Researcher: The target is a DUF6626 family protein from Alteromonadales, possibly one domain of it: MQLQDVYAQLKSMNLCKSKYQFSSEFLGMSKGYYSSVVLTRNDKPSICVLSILEYTLKVLASANNGSKNMIAFGSQNKLLWLAEQVRFLIDENCRSRKRKVYSF

The starting binder is a nanobody: EVQLVESGGGLVQPGGSLRLSCTTSTSIDDFVLMGWYRQAPGKQRELVASIFKSGYAYYADSMKGRFTISRDNARNTVFLEMNNLTTEDTAVYYCNAITESGRGKPLHYWGQGTQVTVSS

The predicted pose of the binder on its target:
Amino acid sequence: MQLQDVYAQLKSMNLCKSKYQFSSEFLGMSKGYYSSVVLTRNDKPSICVLSILEYTLKVLASANNGSKNMIAFGSQNKLLWLAEQVRFLIDENCRSRKRKVYSF
Amino acid sequence: EVQLVESGGGLVQPGGSLRLSCTTSTSIDDFVLMGWYRQAPGKQRELVASIFKSGYAYYADSMKGRFTISRDNARNTVFLEMNNLTTEDTAVYYCNAITESGRGKPLHYWGQGTQVTVSS
């Protein structure tokens, strides 16, 4: 799962309505970061950016804890699963960085 | 220590309005998410509304259109404006704030609650 898939999932759950919101609220960056840096320039987000995303998903999951009412947060299990997918992205970035150091 | 103090609860007639306030001992910018929960007698606590630092708000479906959450950074306060109240809105309303514990785990802070009673 790529970062773009995480954005699409959050949008389908009504937790995120725009790329500007995704950049600022979920990635902790300027409102144009996702569209210009990630989508247009195809730059990989830093581990710090991905860690903020992972944390924010856990916050939303914990806010929905124990509630059965129909809220925009979706299910706690789906939010925690998305956070695990972000953890996989972090791990891939770490492995990729190690290979670059060793491949010269 | 983080402290959350709710105010603005009370008795109101059906169709009436109330404004709840939650004042924090620290800056509300220290929290990723703040919100309101309620618990009616004999029921589980339920989420009512939440708000990000940016002011982006989320509402439980049953409250949408009747309730408005907002924040005032200068006063370190989050508000819940409740309109068109019914007896089903009778509950203790709790303020909640969520921050990181320093281990990547969400840490919740709760107020003591304020009673809202809708009765004719």
């Amino acid at each position: 799962m790529q970062l773009q898939d995480v954005y699409a999932q959050l949008k389908s759950m009504n937790l995120c309505k725009s790329k500007y919101q995704f950049s600022s609220e979920f990635l902790g960056m300027s409102k144009g970061y996702y569209s210009s840096v990630v989508l247009t320039r195809n730059d990989k987000p830093s581990i710090c950016v991905l860690s903020i995303l992972e944390y924010t998903l856990k916050v939303l999951a914990s806010a929905n804890n124990g509630s059965k009412n129909m809220i925009a947060f979706g299910s706690q299990n789906k939010l925690l699963w998305l956070a695990e997918q972000v953890r996989f992205l972090i791990d891939e970035n770490c492995r990729s960085r190690k290979r670059k150091v060793y491949s010269f | 220590e983080v402290q959350l103090v709710e105010s603005g609860g009370g008795l109101v007639q059906p169709g009436g309005s109330l404004r709840l306030s939650c004042t924090t001992s620290t800056s509300i910018d220290d929290f990723v998410l703040m919100g309101w929960y309620r618990q009616a007698p004999g029921k589980q606590r339920e989420l009512v509304a939440s708000i990000f630092k940016s002011g982006y708000a989320y509402y439980a479906d049953s409250m949408k259109g009747r309730f408005t959450i907002s924040r005032d950074n200068a006063r370190n306060t989050v508000f819940l404006e409740m309109n068109n109240l019914t007896t089903e809105d009778t509950a203790v309303y709790y303020c909640n704030a969520i921050t990181e514990s320093g281990r990547g785990k969400p840490l919740h802070y709760w107020g003591q609650g304020t009673q809202v009673t809708v009765s004719s």

How does it sit?

Modeller: All structures and binding effects here are inferred by computation, not observed. Numbering is sequential along each chain, without an antibody scheme.

The binder's Val32 and Leu33 in CDR1, and Ile98 and Pro106 in CDR3, gather around Val59 on a target helix. CDR3 also hydrogen-bonds to that helix's Tyr55 and Ser62. CDR2 covers a neighbouring patch including target Leu15, Gln21, Glu25 and Leu60, while the framework reaches target Ala63.

Researcher: In the binder's CDR2, serine 54 hydrogen-bonds to target Glu25. Can mutating it to asparagine be regarded as beneficial?

Modeller: No, it is predicted to be severely detrimental. No reliable pose emerges, so contacts cannot explain why so modest a change costs so much.

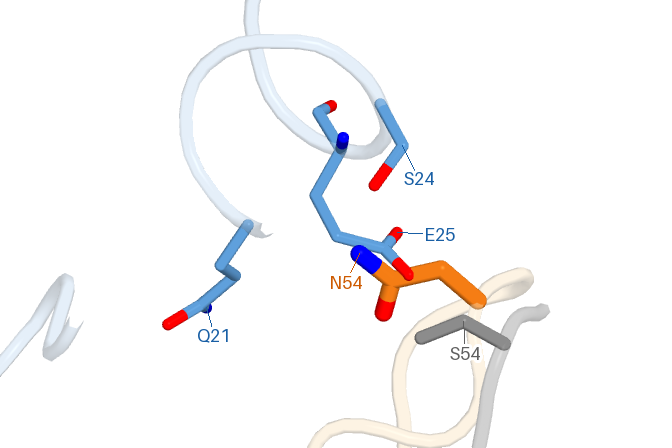
Serine 54 to asparagine, overlaid on the earlier pose by target Gln21, Ser24 and Glu25, with the old side chain gray, the new orange and target residues blue. Only one of the repeated predictions is pictured each time, with dashes for its possible hydrogen bonds; the text follows the consensus of the predictions, so the two can differ.

Researcher: Threonine 99 in CDR3 hydrogen-bonds through its backbone to target Tyr55. What is the expected affinity change for threonine 99 to glycine?

Modeller: An increase, making this the current lead. Gly99 only grazes target Tyr55 and Val59, and binder Glu100 and Pro106 lose their packing on target Tyr55 and Ser62, respectively. The contacts don't explain the gain; perhaps removing a branched side chain relaxes the loop.

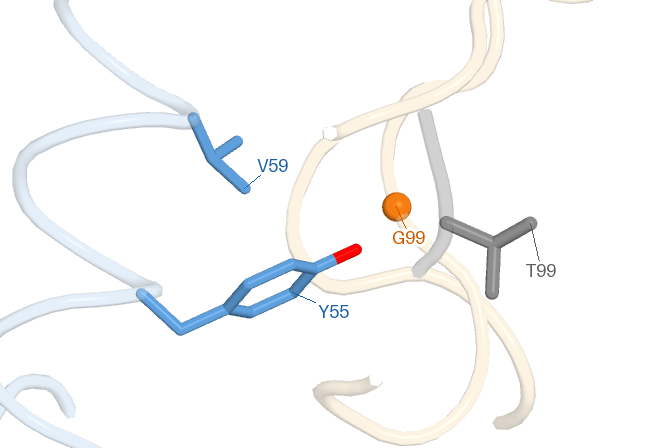
Threonine 99 to glycine, with target Tyr55 and Val59.

Researcher: Tyrosine 56 in CDR2 rests against target Lys17 and Gln21. Does changing it to leucine improve or worsen binding?

Modeller: It worsens predicted binding. Leucine keeps target Gln21 but loses Lys17, possibly because it lacks the ring's reach in this setting.

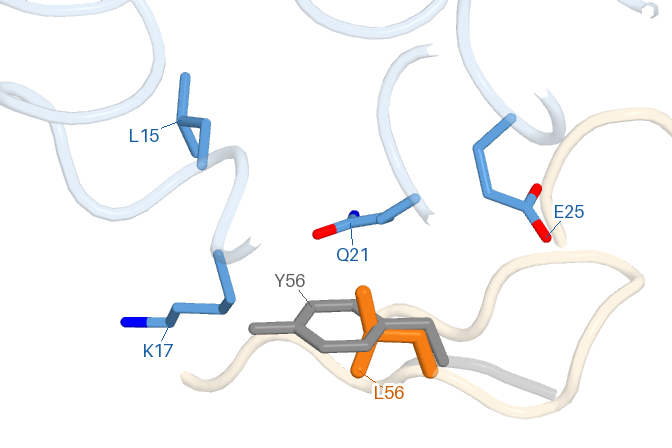
Tyrosine 56 to leucine, with target Lys17, Gln21 and Glu25.

Researcher: Serine 54 to leucine removes the hydroxyl that bonds to target Glu25. Would dropping this variant mean missing a better binder?

Modeller: No, it is predicted to bind about the same, so serine stays. Leucine lies against target Ser24 and Glu25, and the backbones of binder Leu54 and Gly55 bond to that glutamate. CDR3 also regains contacts with target Tyr55. These gains may just offset the lost hydroxyl.

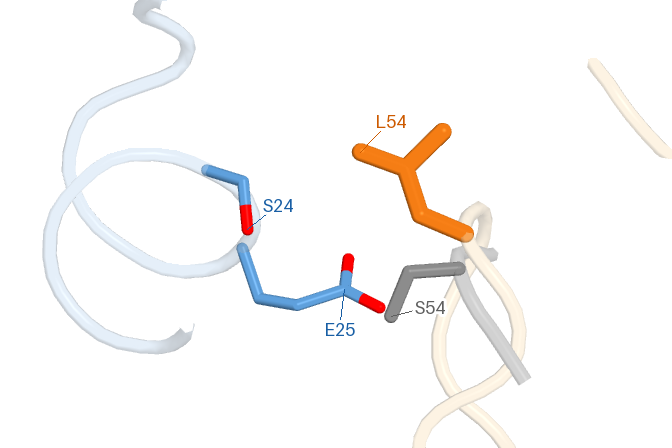
Serine 54 to leucine, with target Ser24 and Glu25.

Researcher: Valine 32 in CDR1 touches target Tyr55 and Val59. Does the valine 32 to lysine variant retain less affinity than the current lead?

Modeller: No, it is predicted to hold more, and becomes the current lead. Lysine lies along target Thr56 and Val59 and hydrogen-bonds to Thr56. Binder Gly99 gains a backbone bond to target Tyr55, and binder Pro106 meets target Ser62 again. Lysine's long carbon chain probably preserves nonpolar contact while its amine reaches a polar partner.

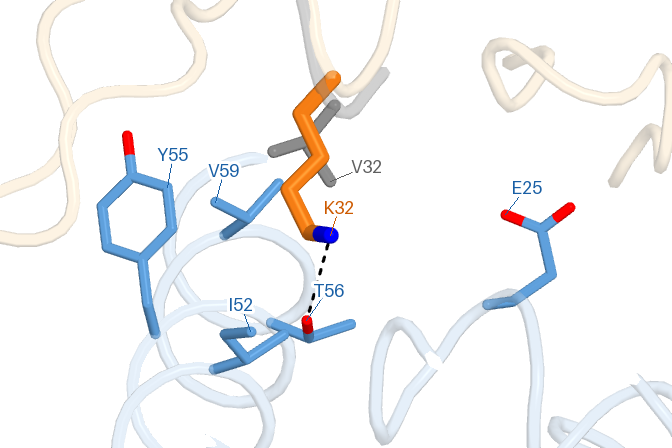
Valine 32 to lysine, with target Glu25, Tyr55, Thr56 and Val59.

Researcher: Phenylalanine 52 in CDR2 nestles against target Glu25, Thr56 and Leu60. Give me a call on mutating it to asparagine: keep, cut, or indifferent?

Modeller: Cut; predicted binding worsens sharply, and the placement becomes uncertain. A short polar amide is probably a poor substitute for a large hydrophobic surface.

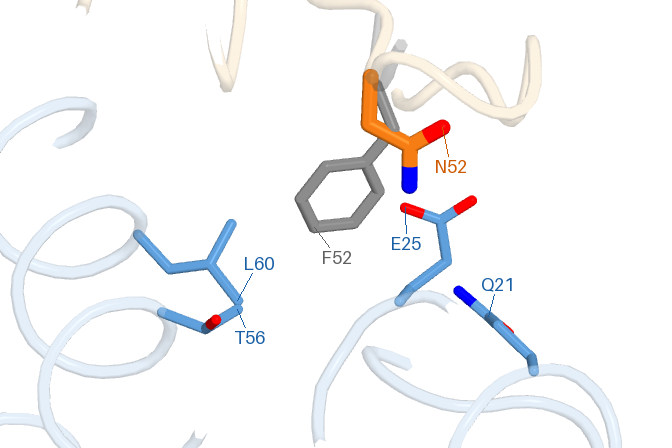
Phenylalanine 52 to asparagine, overlaid on the earlier pose by target Glu25, Thr56 and Leu60.

Researcher: Phenylalanine 52 to histidine offers those same target residues a different ring. Can it be regarded as beneficial?

Modeller: No, it is computed to be highly detrimental, again without a dependable pose. Histidine is smaller and more polar, suggesting that a ring alone is insufficient.

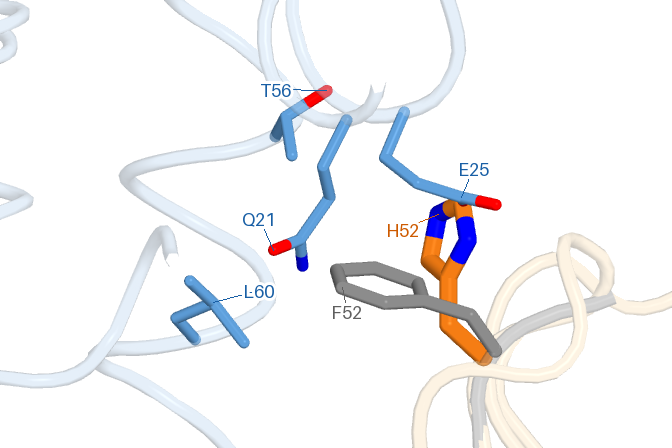
Phenylalanine 52 to histidine, overlaid on the earlier pose by target Glu25, Thr56 and Leu60.

Researcher: At that same patch, what is the expected affinity change for phenylalanine 52 to methionine?

Modeller: None to speak of, so phenylalanine stays. Methionine keeps target Glu25 and Leu60 and trades Thr56 for Phe26. The position seems to need hydrophobic bulk, aromatic or otherwise.

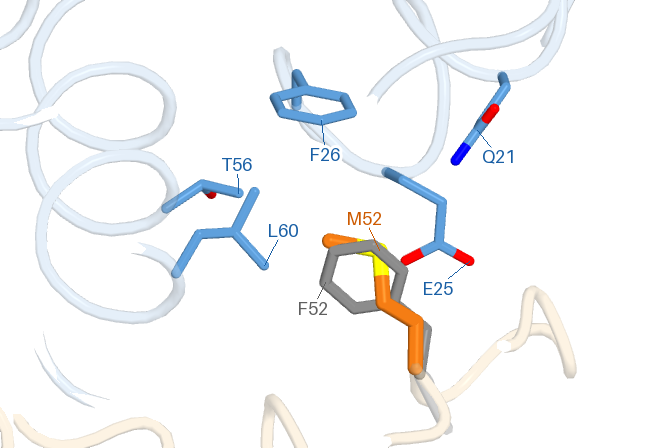
Phenylalanine 52 to methionine, with target Glu25, Phe26, Thr56 and Leu60.

Researcher: Binder serine 54 still bonds to target Glu25. Does serine 54 to tryptophan improve or worsen binding?

Modeller: It worsens it in the predictions. Tryptophan makes the same contacts with target Ser24 and Glu25 as leucine, binder Gly55 bonds to that glutamate, and binder Glu100 engages target Tyr55. Those contacts don't account for the decline, though the bulky ring may be hard to accommodate.

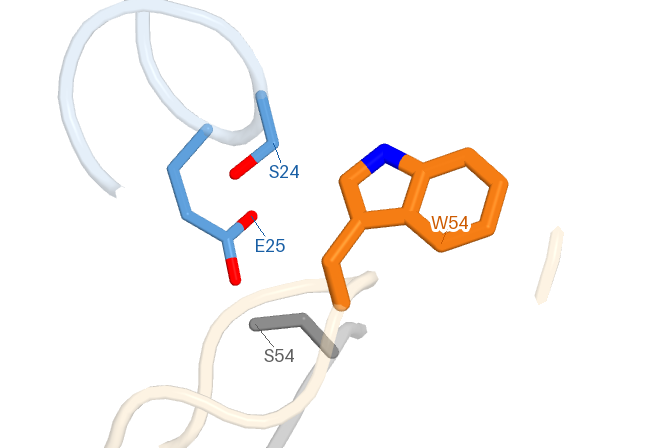
Serine 54 to tryptophan, with target Ser24 and Glu25.

Researcher: Serine 101 in CDR3 makes a backbone bond to target Tyr55. Would skipping serine 101 to glycine mean missing a better binder?

Modeller: No, modelled binding is about the same. Glycine has no lasting target contact, but binder Glu100 now bonds to and leans on target Tyr55, perhaps compensating.

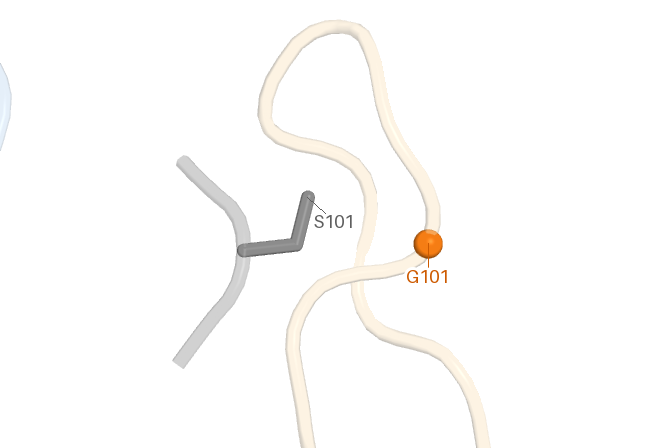
Serine 101 to glycine, with the old binder overlaid on the new pose.

Researcher: Next door, glycine 102 only brushes target Tyr55. Does glycine 102 to arginine retain less affinity than the current lead?

Modeller: No, it is expected to retain about the same. Binder Glu100 gains packing on target Tyr55, but arginine finds no stable partner and may face solvent.

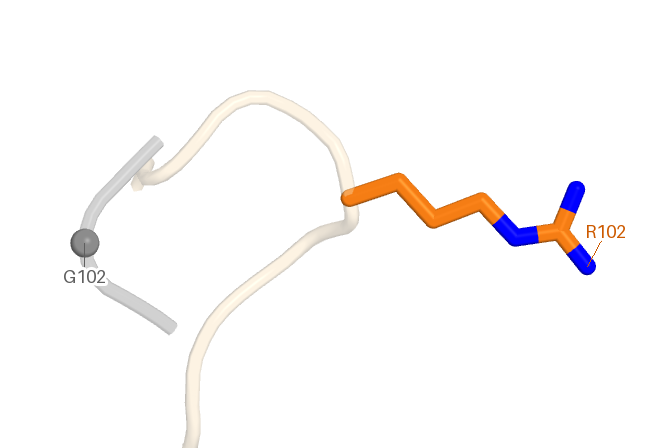
Glycine 102 to arginine, with the old binder overlaid on the new pose.

Researcher: Glutamate 100 in CDR3 also just skims target Tyr55. Your call on glutamate 100 to isoleucine: keep, cut, or indifferent?

Modeller: Cut; computed binding worsens. Isoleucine does settle against target Tyr55, so contacts leave the loss unexplained. Its branching may constrain the loop, or the lost charge may matter.

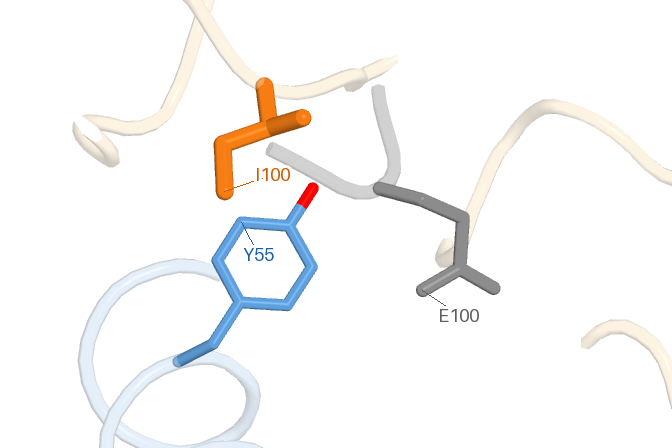
Glutamate 100 to isoleucine by target Tyr55, with the old binder overlaid on the new pose.

Researcher: Binder serine 54 bonds to target Glu25, and binder tyrosine 56 now rests on target Gln21 and Glu25. Can mutating both to leucine be regarded as beneficial?

Modeller: Yes, the pair is predicted to be beneficial and joins Lys32 and Gly99 in the current lead. Leu54 contacts target Ser24 and Glu25, Leu56 contacts target Gln21 and Glu25, and the binder backbone at 54, 55 and 56 bonds to that glutamate.

Singly, before binder Lys32 is present, Leu54 is neutral and Leu56 unfavorable. The leucines may together shape the turn around target Glu25, but the lysine could also contribute, so neither earns the credit alone.

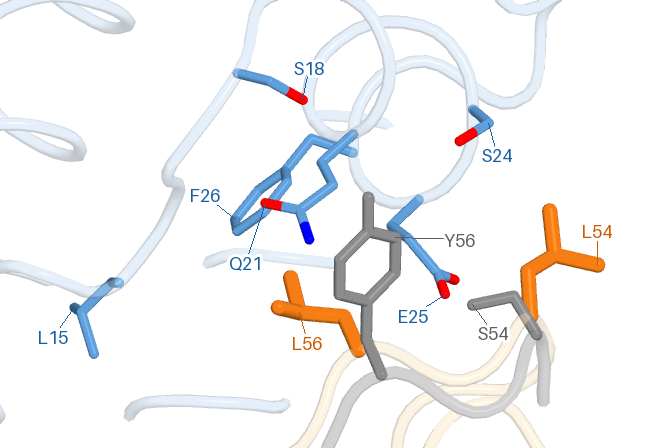
Serine 54 and tyrosine 56 to leucine, with target Gln21, Ser24 and Glu25.

Researcher: Tyrosine 58 in CDR2 touches target Leu15 and Leu60 and bonds to the former's backbone. What is the expected affinity change for tyrosine 58 to glutamate?

Modeller: A decrease. Only packing against target Leu15 survives, and a negative charge probably sits poorly beside these leucines.

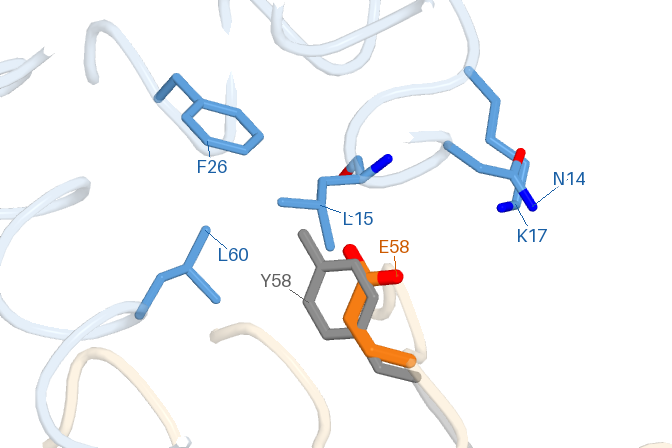
Tyrosine 58 to glutamate, with target Leu15, Phe26 and Leu60.

Researcher: Beside those same target leucines, does tyrosine 58 to asparagine improve or worsen binding?

Modeller: Neither; the prediction looks neutral, and tyrosine stays. Asparagine also keeps only the packing on target Leu15, which suggests that glutamate suffers from its charge more than from the missing ring.

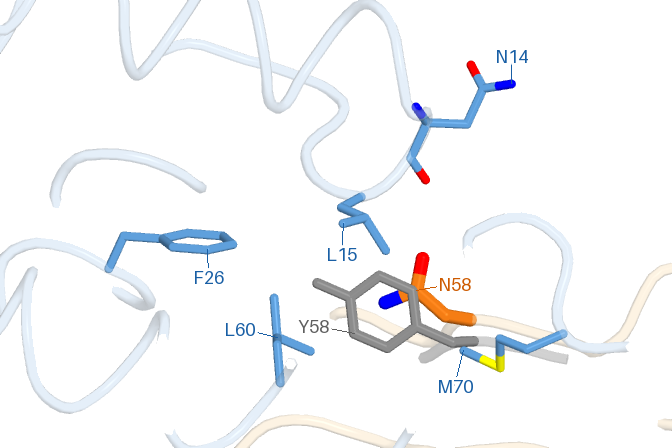
Tyrosine 58 to asparagine, with target Leu15, Phe26 and Leu60.

Researcher: In CDR3, isoleucine 98 sits against target Val59, while histidine 108 touches and bonds to target Ser62. Would dropping the combination of isoleucine 98 to tyrosine and histidine 108 to phenylalanine mean missing a better binder?

Modeller: No, drop it; predicted binding declines steeply, with no trustworthy pose. Tyrosine may crowd the helix, and phenylalanine cannot make histidine's side-chain hydrogen bond, but their effects cannot be separated.

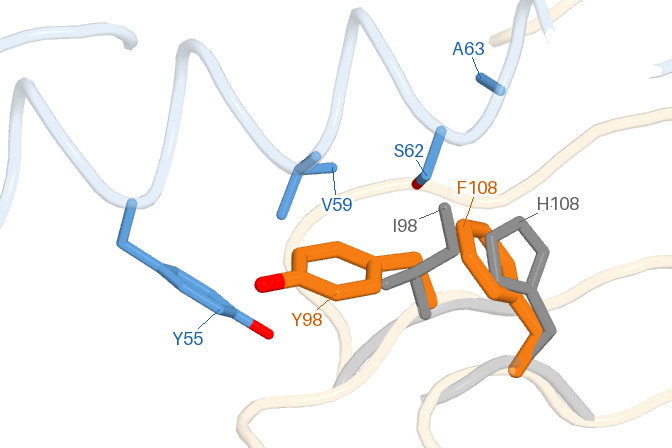
Isoleucine 98 to tyrosine and histidine 108 to phenylalanine, overlaid on the earlier pose by target Val59 and Ser62.

Researcher: Binder glycine 102 still grazes target Tyr55. Does glycine 102 to serine retain less affinity than the current lead?

Modeller: No, computed affinity is about level. Serine makes no persistent contact, so this position seems peripheral. Binder Lys32 and Glu100 gain contacts with target Tyr55 without evident benefit.

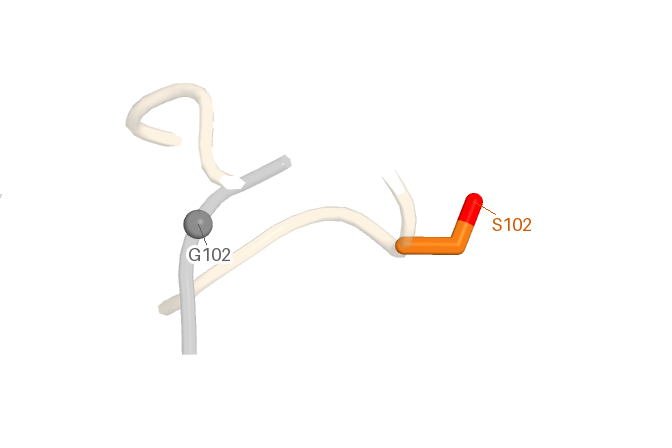
Glycine 102 to serine, with the old binder overlaid on the new pose.

Researcher: Binder glycine 99 bonds through its backbone to target Tyr55. Give me a call on glycine 99 to aspartate: keep, cut, or indifferent?

Modeller: Indifferent; predicted binding is flat. Aspartate keeps that bond and adds another to target Tyr55 through its side chain, perhaps only repaying the cost of shedding water.

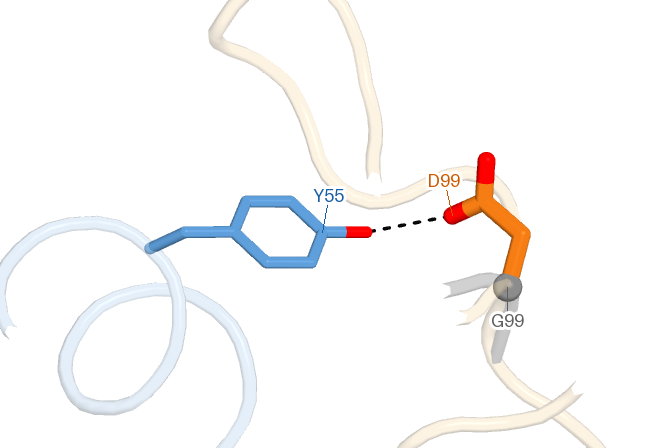
Glycine 99 to aspartate, with target Tyr55.

Researcher: Glycine 99 to alanine adds a methyl beside that same backbone bond. Can it be regarded as beneficial?

Modeller: No, it is predicted to be inconsequential. The bond to target Tyr55 persists. Since alanine and aspartate both match glycine, the earlier gain probably reflects removing threonine more than any special flexibility of glycine.

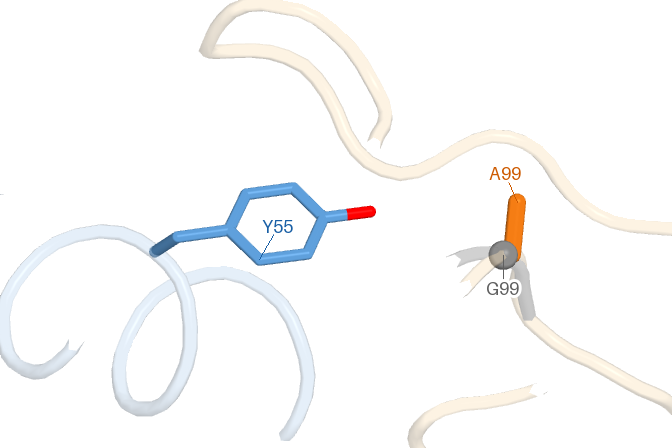
Glycine 99 to alanine, with target Tyr55.

Researcher: Which design comes out best overall?

Modeller: The one combining valine 32 to lysine, serine 54 to leucine, tyrosine 56 to leucine and threonine 99 to glycine: EVQLVESGGGLVQPGGSLRLSCTTSTSIDDFKLMGWYRQAPGKQRELVASIFKLGLAYYADSMKGRFTISRDNARNTVFLEMNNLTTEDTAVYYCNAIGESGRGKPLHYWGQGTQVTVSS

Its predicted binding is far better than the starting design's, and its interface is modelled with confidence.

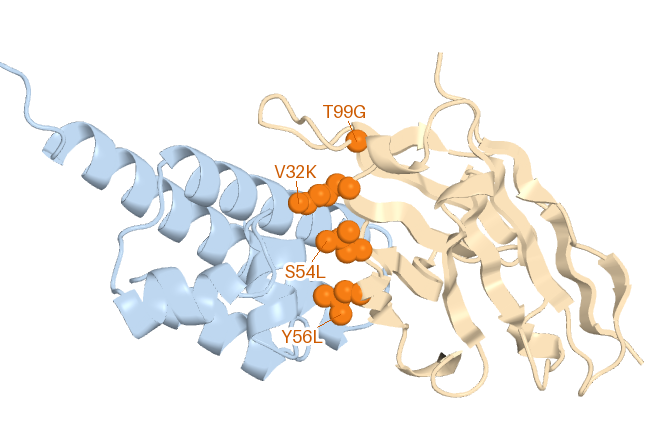
The final complex, with the target pale blue, the binder pale orange and side chains that differ from the start as orange spheres.

Researcher: What does this target want from a binder?

Modeller: The predictions favor hydrophobic bulk at binder position 52, phenylalanine or methionine, against target Phe26 and Leu60. They favor lysine at 32, which in the final design bonds to target Thr56 and the backbone of target Glu25. Alongside it, they favor paired leucines at 54 and 56, in a turn whose backbone grips that glutamate.

Binder Leu33, Ile98 and Pro106 cover target Val59, and binder His108 bonds to target Ser62, though their individual contributions are untested. Binder position 99 accepts glycine, alanine or aspartate, 58 accepts uncharged tyrosine or asparagine, and 101 and 102 seem to offer little.

In the binder, the predictions disfavor polar residues at 52, asparagine or tryptophan at 54, glutamate at 58, branched threonine at 99 or isoleucine at 100, and tyrosine at 98 paired with phenylalanine at 108. They also favor judging neighbouring mutations together, since a change that loses alone can belong to a better combination.